Student: The site has a tryptophan on one of its strands, with hydrophobic neighbours and several basic side chains around it. The target is a DUF6950 domain-containing protein from an unclassified Caudoviricetes virus.

Its sequence is: MRIQNWPRVIADQIKEHSNIPFEWGKKDCCLAVADIVNLYAGFDIAEDFRGKYKTLLGSKRALKTYGQGDIKSTIDTMMTEIPVEEAGRGDLALVKTEAGESLAILFSTRAWAMGENGMVALTMDKVICTWRVE

The starting minibinder, 94 residues long, is: GLKKMLKENAKKLRKASGLSAKQIKEIFKDVAKAKPKTYKRKLFNAIDGVLLQKSNYDEKQIAALYEQADSISDEVEADSDEALKILKNSGDDI

Predicted structure:
Amino acid sequence: MRIQNWPRVIADQIKEHSNIPFEWGKKDCCLAVADIVNLYAGFDIAEDFRGKYKTLLGSKRALKTYGQGDIKSTIDTMMTEIPVEEAGRGDLALVKTEAGESLAILFSTRAWAMGENGMVALTMDKVICTWRVE
Amino acid sequence: GLKKMLKENAKKLRKASGLSAKQIKEIFKDVAKAKPKTYKRKLFNAIDGVLLQKSNYDEKQIAALYEQADSISDEVEADSDEALKILKNSGDDI
Repeated sequence: MRIQNWPRVIADQIKEHSNIPFEWGKKDCCLAVADIVNLYAGFDIAEDFRGKYKTLLGSKRALKTYGQGDIKSTIDTMMTEIPVEEAGRGDLALVKTEAGESLAILFSTRAWAMGENGMVALTMDKVICTWRVE
Repeated sequence: GLKKMLKENAKKLRKASGLSAKQIKEIFKDVAKAKPKTYKRKLFNAIDGVLLQKSNYDEKQIAALYEQADSISDEVEADSDEALKILKNSGDDI
């Protein structure tokens, strides 16, 4: 599943997302991360959600309509949850921020999540759960 | 032998990184303090940090970074006390 040069892809994508404004339904807390995972692991965890919402409230409605009601339950149908202490470089995380739940990619001892003005590095104490990216 | 090989691998890693001695010391500070059991994990986390420093690493540089990291971590796993002693004394901060 992961491509041969996957750490370079993550590093490059983190840098490419450093100045991209947050936008619901395009480059948001879930779609930006899903875009990056697709590049290094070859599957789109957000495929069913693209084009389905443009706002925060729309995203919650989309999770109920096309997902399992929330981010964690939805990802659980697609990926294998692992203990946070077993998760590492290139695995997927759910993090808690002041703005709510967000997906993140584990890289260089941090959880990288999409903020208002680009990706930001969060400390591991913000990680709620993790999934293996193969 | 082992001393020459590890010193050459550390030099190749530092050269492939394209970073200053100050940057290497900062990024690899946890590696320099690592115990045998955690050395490999900390080394690869440091390599990830190297990748975040520059925007234009080519495929050859990236391959060199991981090739040298693999070789060094394998030697630390095989003969941790001697390998770590050599790396600490080399002054490469790796």

How do they meet?

Tutor: Every structure and verdict here is computed, with no experiment behind it. The binder's third helix sets Leu52 against the target's Trp112, Phe107, Ile14 and Ala11, while its Asp48 forms a salt bridge with the target's Arg89. Its fourth helix meets the target's Pro7 and Arg8. Each mutant is built from and compared with the best design so far, the incumbent.

Student: All mutations are in the binder, then. What does Phe44Leu do?

Tutor: It outperforms the start in silico and becomes the incumbent. Like phenylalanine, leucine rests against the target's Arg89, perhaps fitting more comfortably there. Elsewhere, the binder's Ser55 gains a hydrogen bond to the target's Lys15, and its Glu59 settles against Arg8.

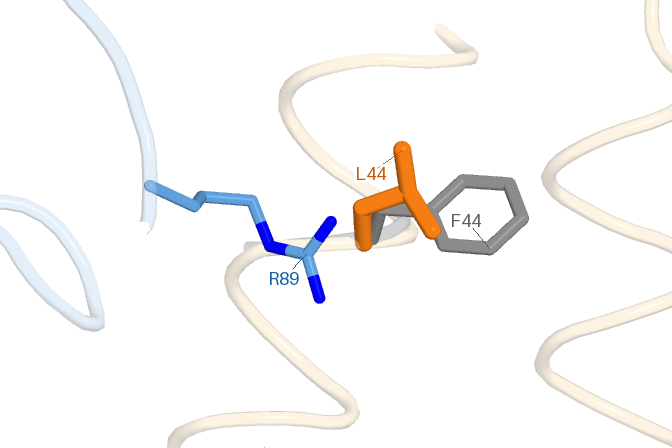
Phe44Leu beside Arg89, with the old side chain gray, the new one orange and the target's residues blue. Dashes in these pictures mark polar contacts in a single prediction; the text follows the consensus of the predictions, so the two can differ.

Student: And Asn45Asp with Asp48Tyr?

Tutor: That mutant is far less likely to bind, by the model. Asn45 had hydrogen-bonded through backbone to the target's Ser108 and touched Thr109, while Asp48 paired with Arg89. No reliable complex emerges, and this pair alone cannot tell us which mutation is responsible.

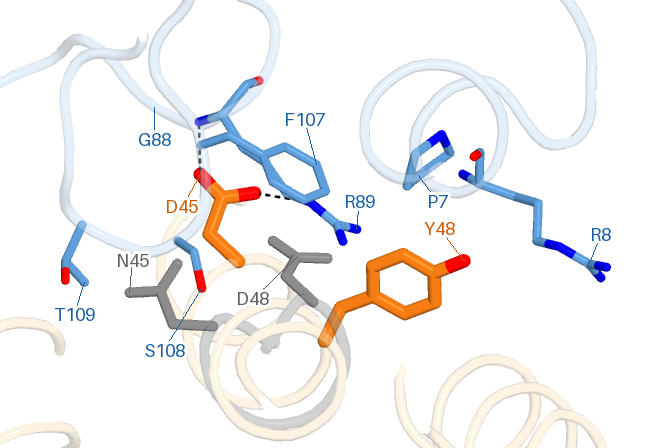
Asn45Asp and Asp48Tyr near the target's Arg89, Phe107, Ser108 and Thr109.

Student: What about Asp48Leu alone?

Tutor: It underperforms badly in silico, with no dependable placement. Aspartate nestles among the target's Arg89, Phe107 and Ser108. Leucine has a similar branched shape but cannot form the salt bridge, so charge probably matters here.

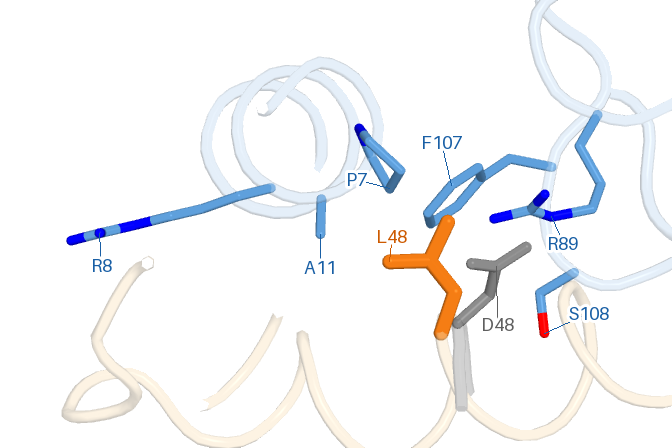
Asp48Leu laid onto the earlier design's pose, near the target's Arg89, Phe107 and Ser108.

Student: How about Leu44Phe with Leu52Ile?

Tutor: Predicted binding falls sharply, and the docking becomes uncertain. Position 44 returns to its original residue beside the target's Arg89, while isoleucine moves the side-chain branch closer to the backbone at the Trp112 patch. That may disturb the fit, but the two effects are entangled.

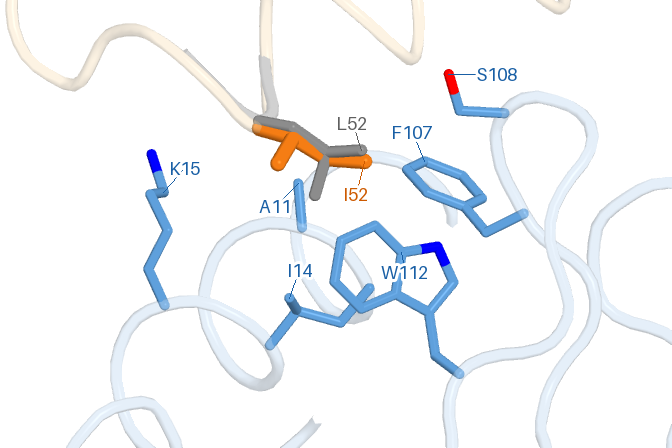
Leu52Ile by the target's Ala11, Ile14, Phe107 and Trp112.

Student: Leu51Tyr with Glu59Trp?

Tutor: The model rates this mutant far less likely to bind and cannot place it convincingly. Leu51, on the third helix, lay against the target's Pro7 and Ala11; Glu59, on the fourth, formed a salt bridge with Arg8. Added bulk, lost charge or both could be responsible.

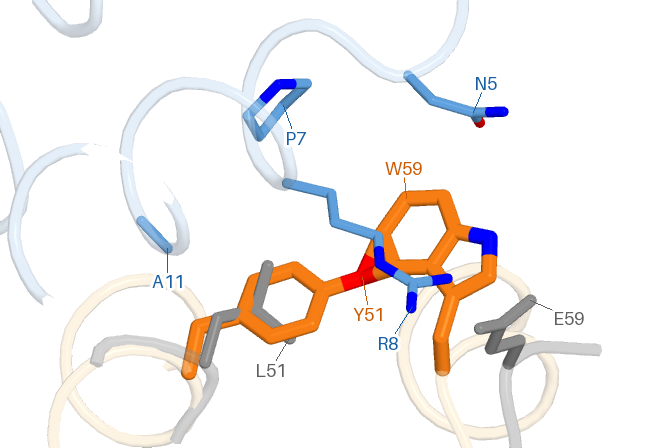
Leu51Tyr and Glu59Trp near the target's Pro7, Arg8 and Ala11.

Student: What happens with Glu59Leu and Tyr66Ser?

Tutor: They underperform heavily in silico, leaving no trustworthy arrangement. The fourth helix gives up both its charge partner for the target's Arg8 and the ring that covered Pro7. Either loss might loosen it.

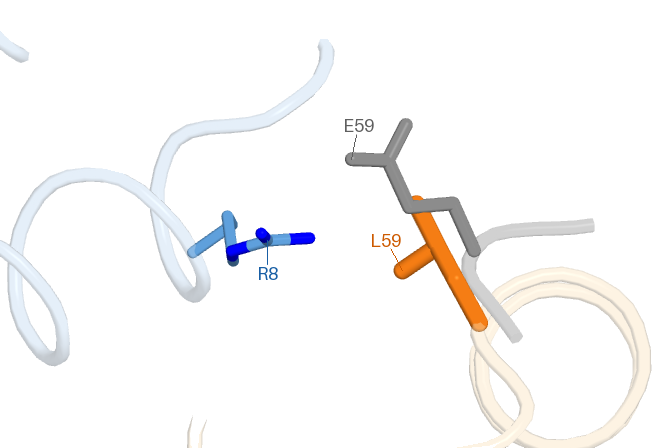
Glu59Leu beside the target's Arg8.

Student: And Gly49Tyr?

Tutor: It comes out about level in silico, so the incumbent stays. Glycine made a backbone hydrogen bond with the target's Ser108, which tyrosine only grazes. The binder's Leu51 gains contact with Arg8, while its Ser55 loses the bond to Lys15. The ring seems tolerated without adding anything.

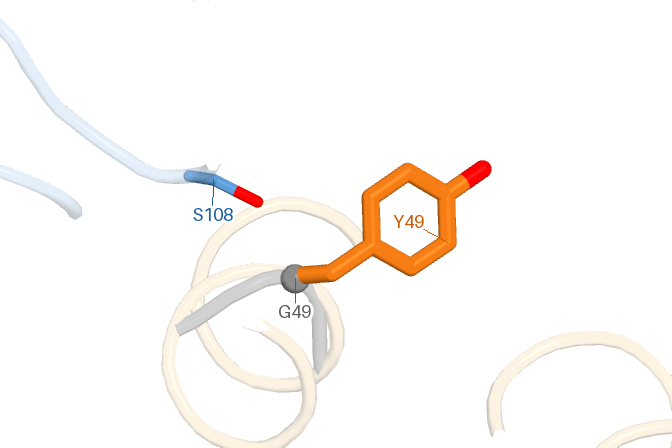
Gly49Tyr beside the target's Ser108.

Student: What does Leu44Tyr give?

Tutor: A mutant less likely to bind, by the model. Tyrosine still leans on the target's Arg89, so the contacts don't explain the decline. Since leucine also beats phenylalanine, I infer that a smaller aliphatic side chain suits this spot better than a ring.

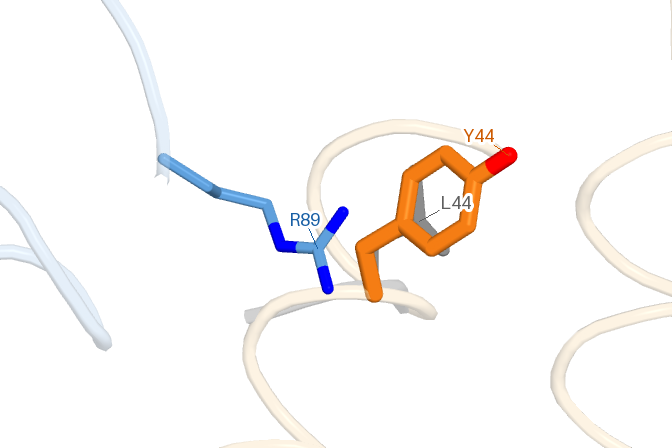
Leu44Tyr beside the target's Arg89.

Student: And Asp48Tyr by itself?

Tutor: It underperforms severely in silico, with no credible complex. As with leucine, the salt bridge to the target's Arg89 becomes impossible. This mutation is enough to account for the earlier double mutant's result, leaving the effect of Asn45Asp unknown.

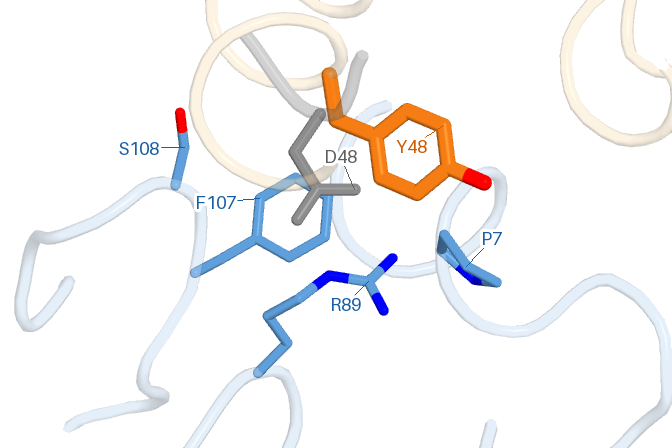
Asp48Tyr laid onto the earlier design's pose, near the target's Arg89, Phe107 and Ser108.

Student: What about Asp48Asn, Lys54Glu and Glu59Phe together?

Tutor: By the model, binding is far less likely, and the binder's position is unresolved. The acids facing the target's Arg89 and Arg8 both disappear, and loop residue 54, which had a backbone hydrogen bond with Lys15, reverses charge. Asparagine preserves aspartate's shape, so this fits a need for charge at 48 without proving it.

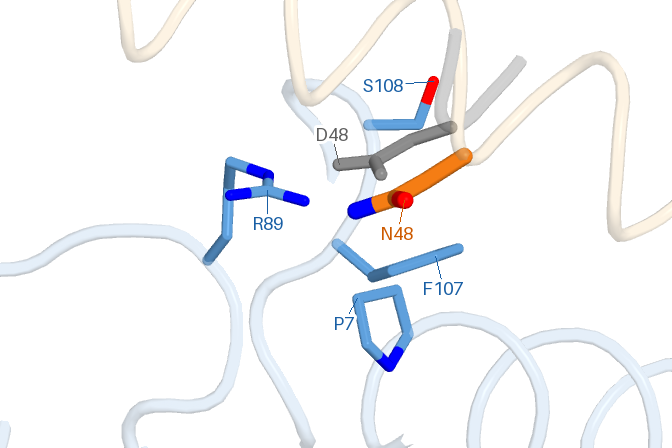
Asp48Asn laid onto the earlier design's pose, near the target's Arg89, Phe107 and Ser108.

Student: Leu51Met with Leu52Met?

Tutor: This pair underperforms by a wide margin in silico. Met52 keeps leucine's hydrophobic partners, but Met51 trades the target's Pro7 and Ala11 for Arg8, retaining its backbone bond with Lys15. The binder's Asn45 and Ser55 lose their hydrogen bonds to Ser108 and Lys15, respectively. The helix may sit differently, though neither mutation is isolated.

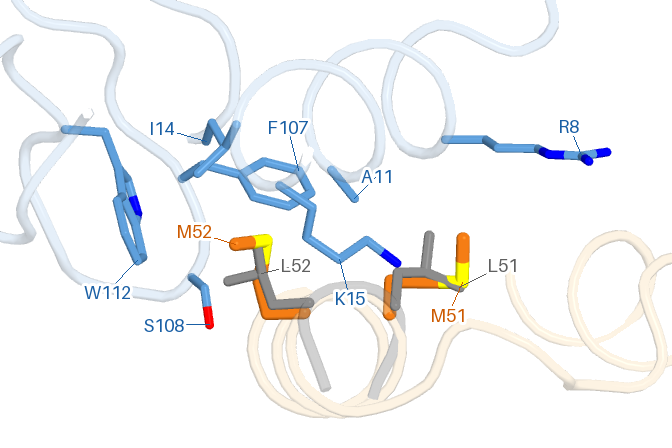
Leu51Met and Leu52Met near the target's Arg8, Ala11, Ile14, Phe107 and Trp112.

Student: And Leu44Lys with Leu51Glu?

Tutor: The predicted chance of binding drops steeply, and no firm pose is found. Lysine brings positive charge toward the target's Arg89, while glutamate puts a charge where leucine covered the nonpolar Pro7 and Ala11. Both are plausible penalties.

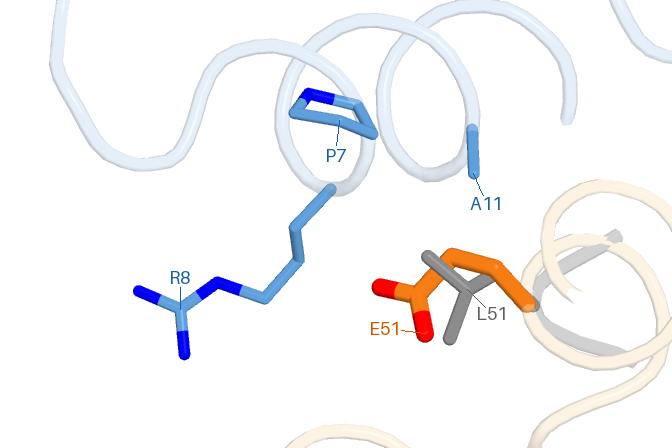
Leu51Glu near the target's Pro7, Arg8 and Ala11.

Student: How do Leu52Phe and Tyr66Arg fare?

Tutor: They fall far behind in silico, without a believable docking. Phenylalanine may crowd the target's Trp112 patch. Arginine replaces the ring on Pro7 and adds positive charge to an interface already rich in it. Their shares cannot be separated.

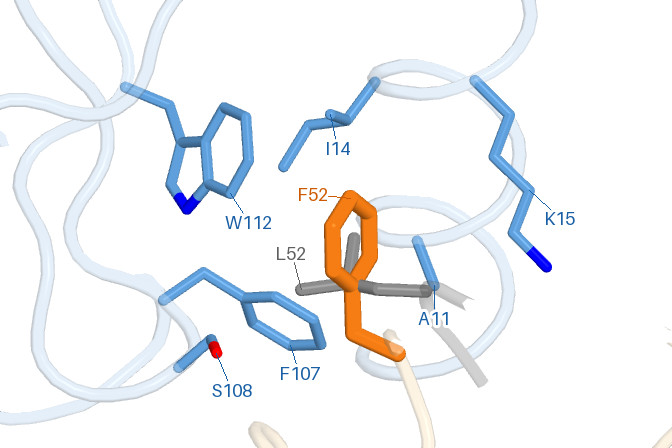
Leu52Phe by the target's Ala11, Ile14, Phe107 and Trp112.

Student: Leu51Met with Leu52His?

Tutor: Much less likely to bind, the model says, and it cannot settle on a complex. Histidine offers a polar ring to the target's Ile14, Phe107 and Trp112, probably a poor match. But Met51 also appears in the poorly rated double-methionine mutant, so it remains a suspect.

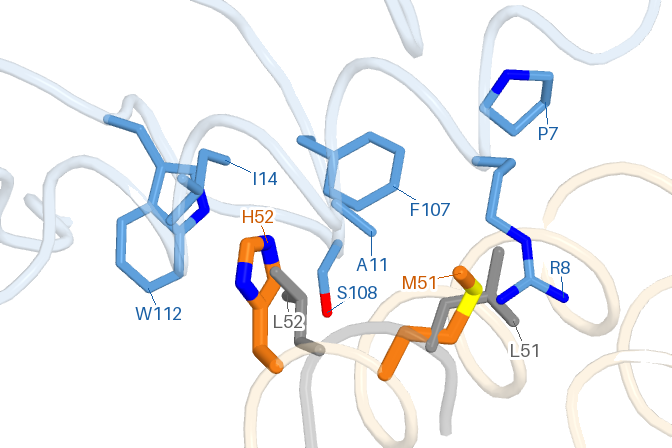
Leu51Met and Leu52His near the target's Pro7, Ala11, Ile14, Phe107 and Trp112.

Student: What does Leu51Asn do alone?

Tutor: It strongly underperforms in silico. Asparagine keeps the contact with the target's Ala11 and the backbone bond with Lys15, but loses Pro7. The binder's Lys54 and Ser55 also lose their hydrogen bonds to Lys15. Leucine's nonpolar packing may therefore help position the following loop.

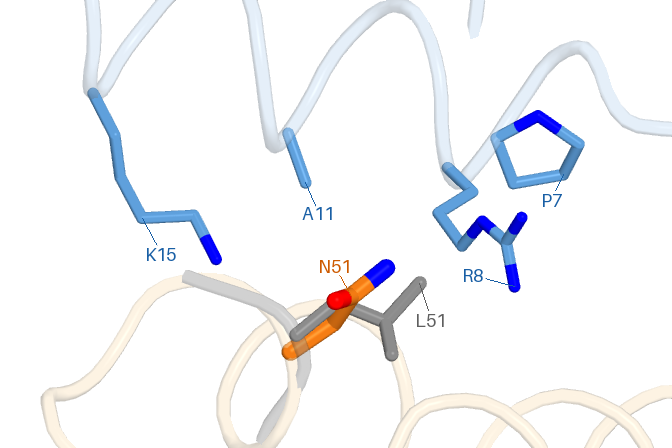
Leu51Asn near the target's Pro7, Ala11 and Lys15.

Student: And Leu52Met, Ser55Asp and Asp70Glu together?

Tutor: This mutant outperforms the incumbent in silico and replaces it. Met52 touches the same residues as leucine. Asp55 turns the loop's hydrogen bond with the target's Lys15 into a salt bridge, and Glu70, on the fourth helix, reaches Arg89, where the shorter aspartate had no lasting contact. The binder's Asn45 gains contact with Arg89 but loses its Ser108 bond. The new charge pairs are a plausible explanation, though no mutation earns individual credit.

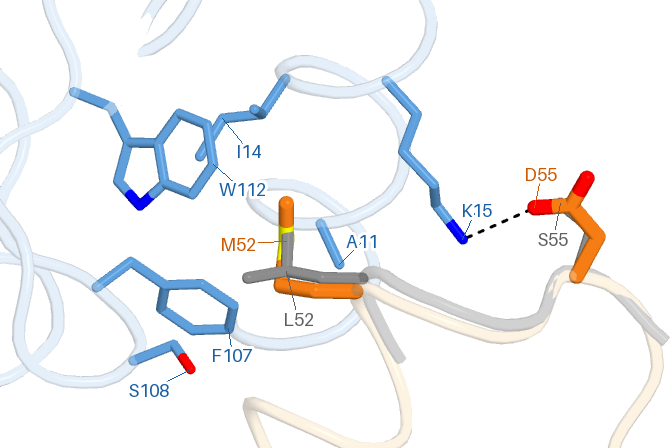
Leu52Met and Ser55Asp near the target's Ile14, Lys15, Phe107 and Trp112.

Student: From there, what about Lys42Phe with Met52Leu?

Tutor: The model finds it far more likely to bind, so both carry forward. Leu52 has methionine's partners, and position 42, on the third helix, makes no persistent target contact before or after. The binder's Asn45 regains its bond with Ser108 and nestles against it, while Glu59 loses its packing against Arg8. Leucine's lower flexibility might help, or Phe42 might steady the binder; the contacts don't explain so large a gain.

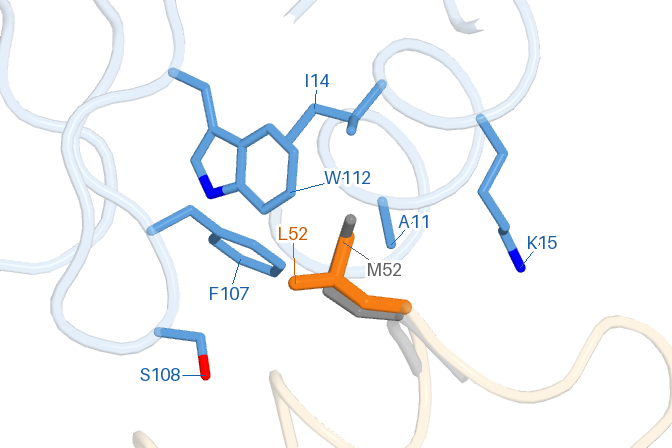
Met52Leu by the target's Ala11, Ile14, Phe107 and Trp112.

Student: And Leu51Ala, Leu52Ile and Asp55Glu?

Tutor: That mutant underperforms in silico, and the incumbent stands. Ala51 keeps the backbone bond with the target's Lys15 but no longer reaches Pro7 or Ala11. Glu55 only brushes Lys15, losing the salt bridge despite keeping the charge. Ile52 retains leucine's contacts, so isoleucine can occupy that patch. The losses at 51 and 55 are the likelier causes, though neither is isolated.

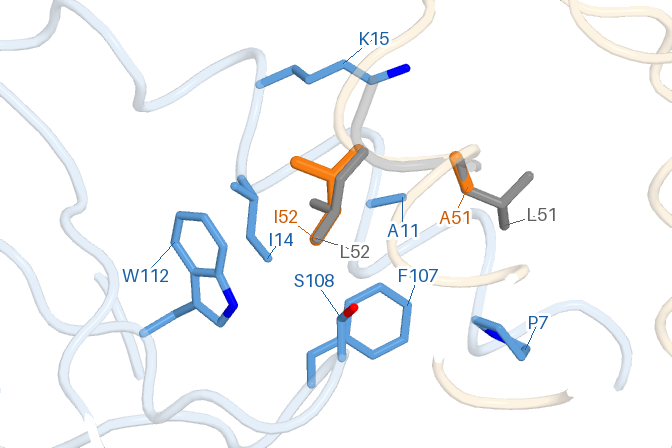
Leu51Ala and Leu52Ile near the target's Pro7, Ala11, Ile14, Phe107 and Trp112.

Student: Which design is best overall?

Tutor: The one carrying Lys42Phe, Phe44Leu, Ser55Asp and Asp70Glu, which far outperforms the start in silico and has a confidently predicted interface. Its second helix also contributes: Asp30 forms a salt bridge with the target's Arg110, and Val31 and Ala34 touch Thr109. Glu70's bridge to Arg89 is not among its steady contacts.

Its sequence is: GLKKMLKENAKKLRKASGLSAKQIKEIFKDVAKAKPKTYKRFLLNAIDGVLLQKDNYDEKQIAALYEQAESISDEVEADSDEALKILKNSGDDI

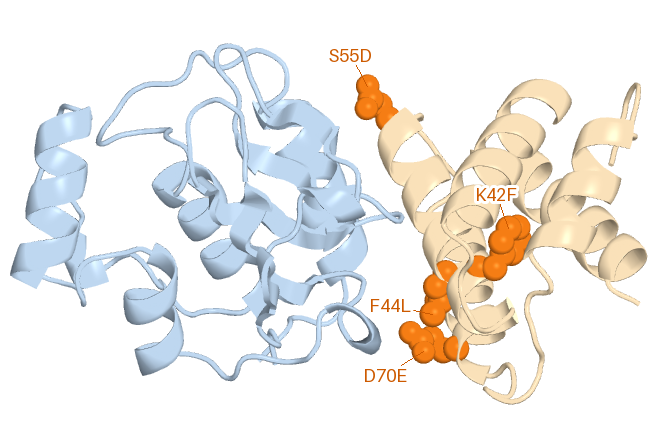
The whole final complex, with the target pale blue, the binder pale orange and side chains that differ from the start as orange spheres.

Student: So what does this target want from a binder?

Tutor: The predictions favor a hydrophobic centre ringed by acids. On the binder, that means Leu52 against the target's Ala11, Ile14, Phe107 and Trp112, Leu51 over Pro7 and Ala11, and Leu44 beside Arg89. Around them, Asp48 pairs with Arg89, Asp55 with Lys15 and Glu59 with Arg8. Single mutations support Asp48, Leu51 and Leu44 most directly; the case for Leu52, Asp55, Glu59 and Tyr66 rests on combined changes.

The predictions argue against uncharged replacements at 48, a polar side chain at 51 and aromatic rings at 44, and less directly against rings at 52. They favor acids whose length lets them meet their basic partners, since matching charge alone does not guarantee a salt bridge.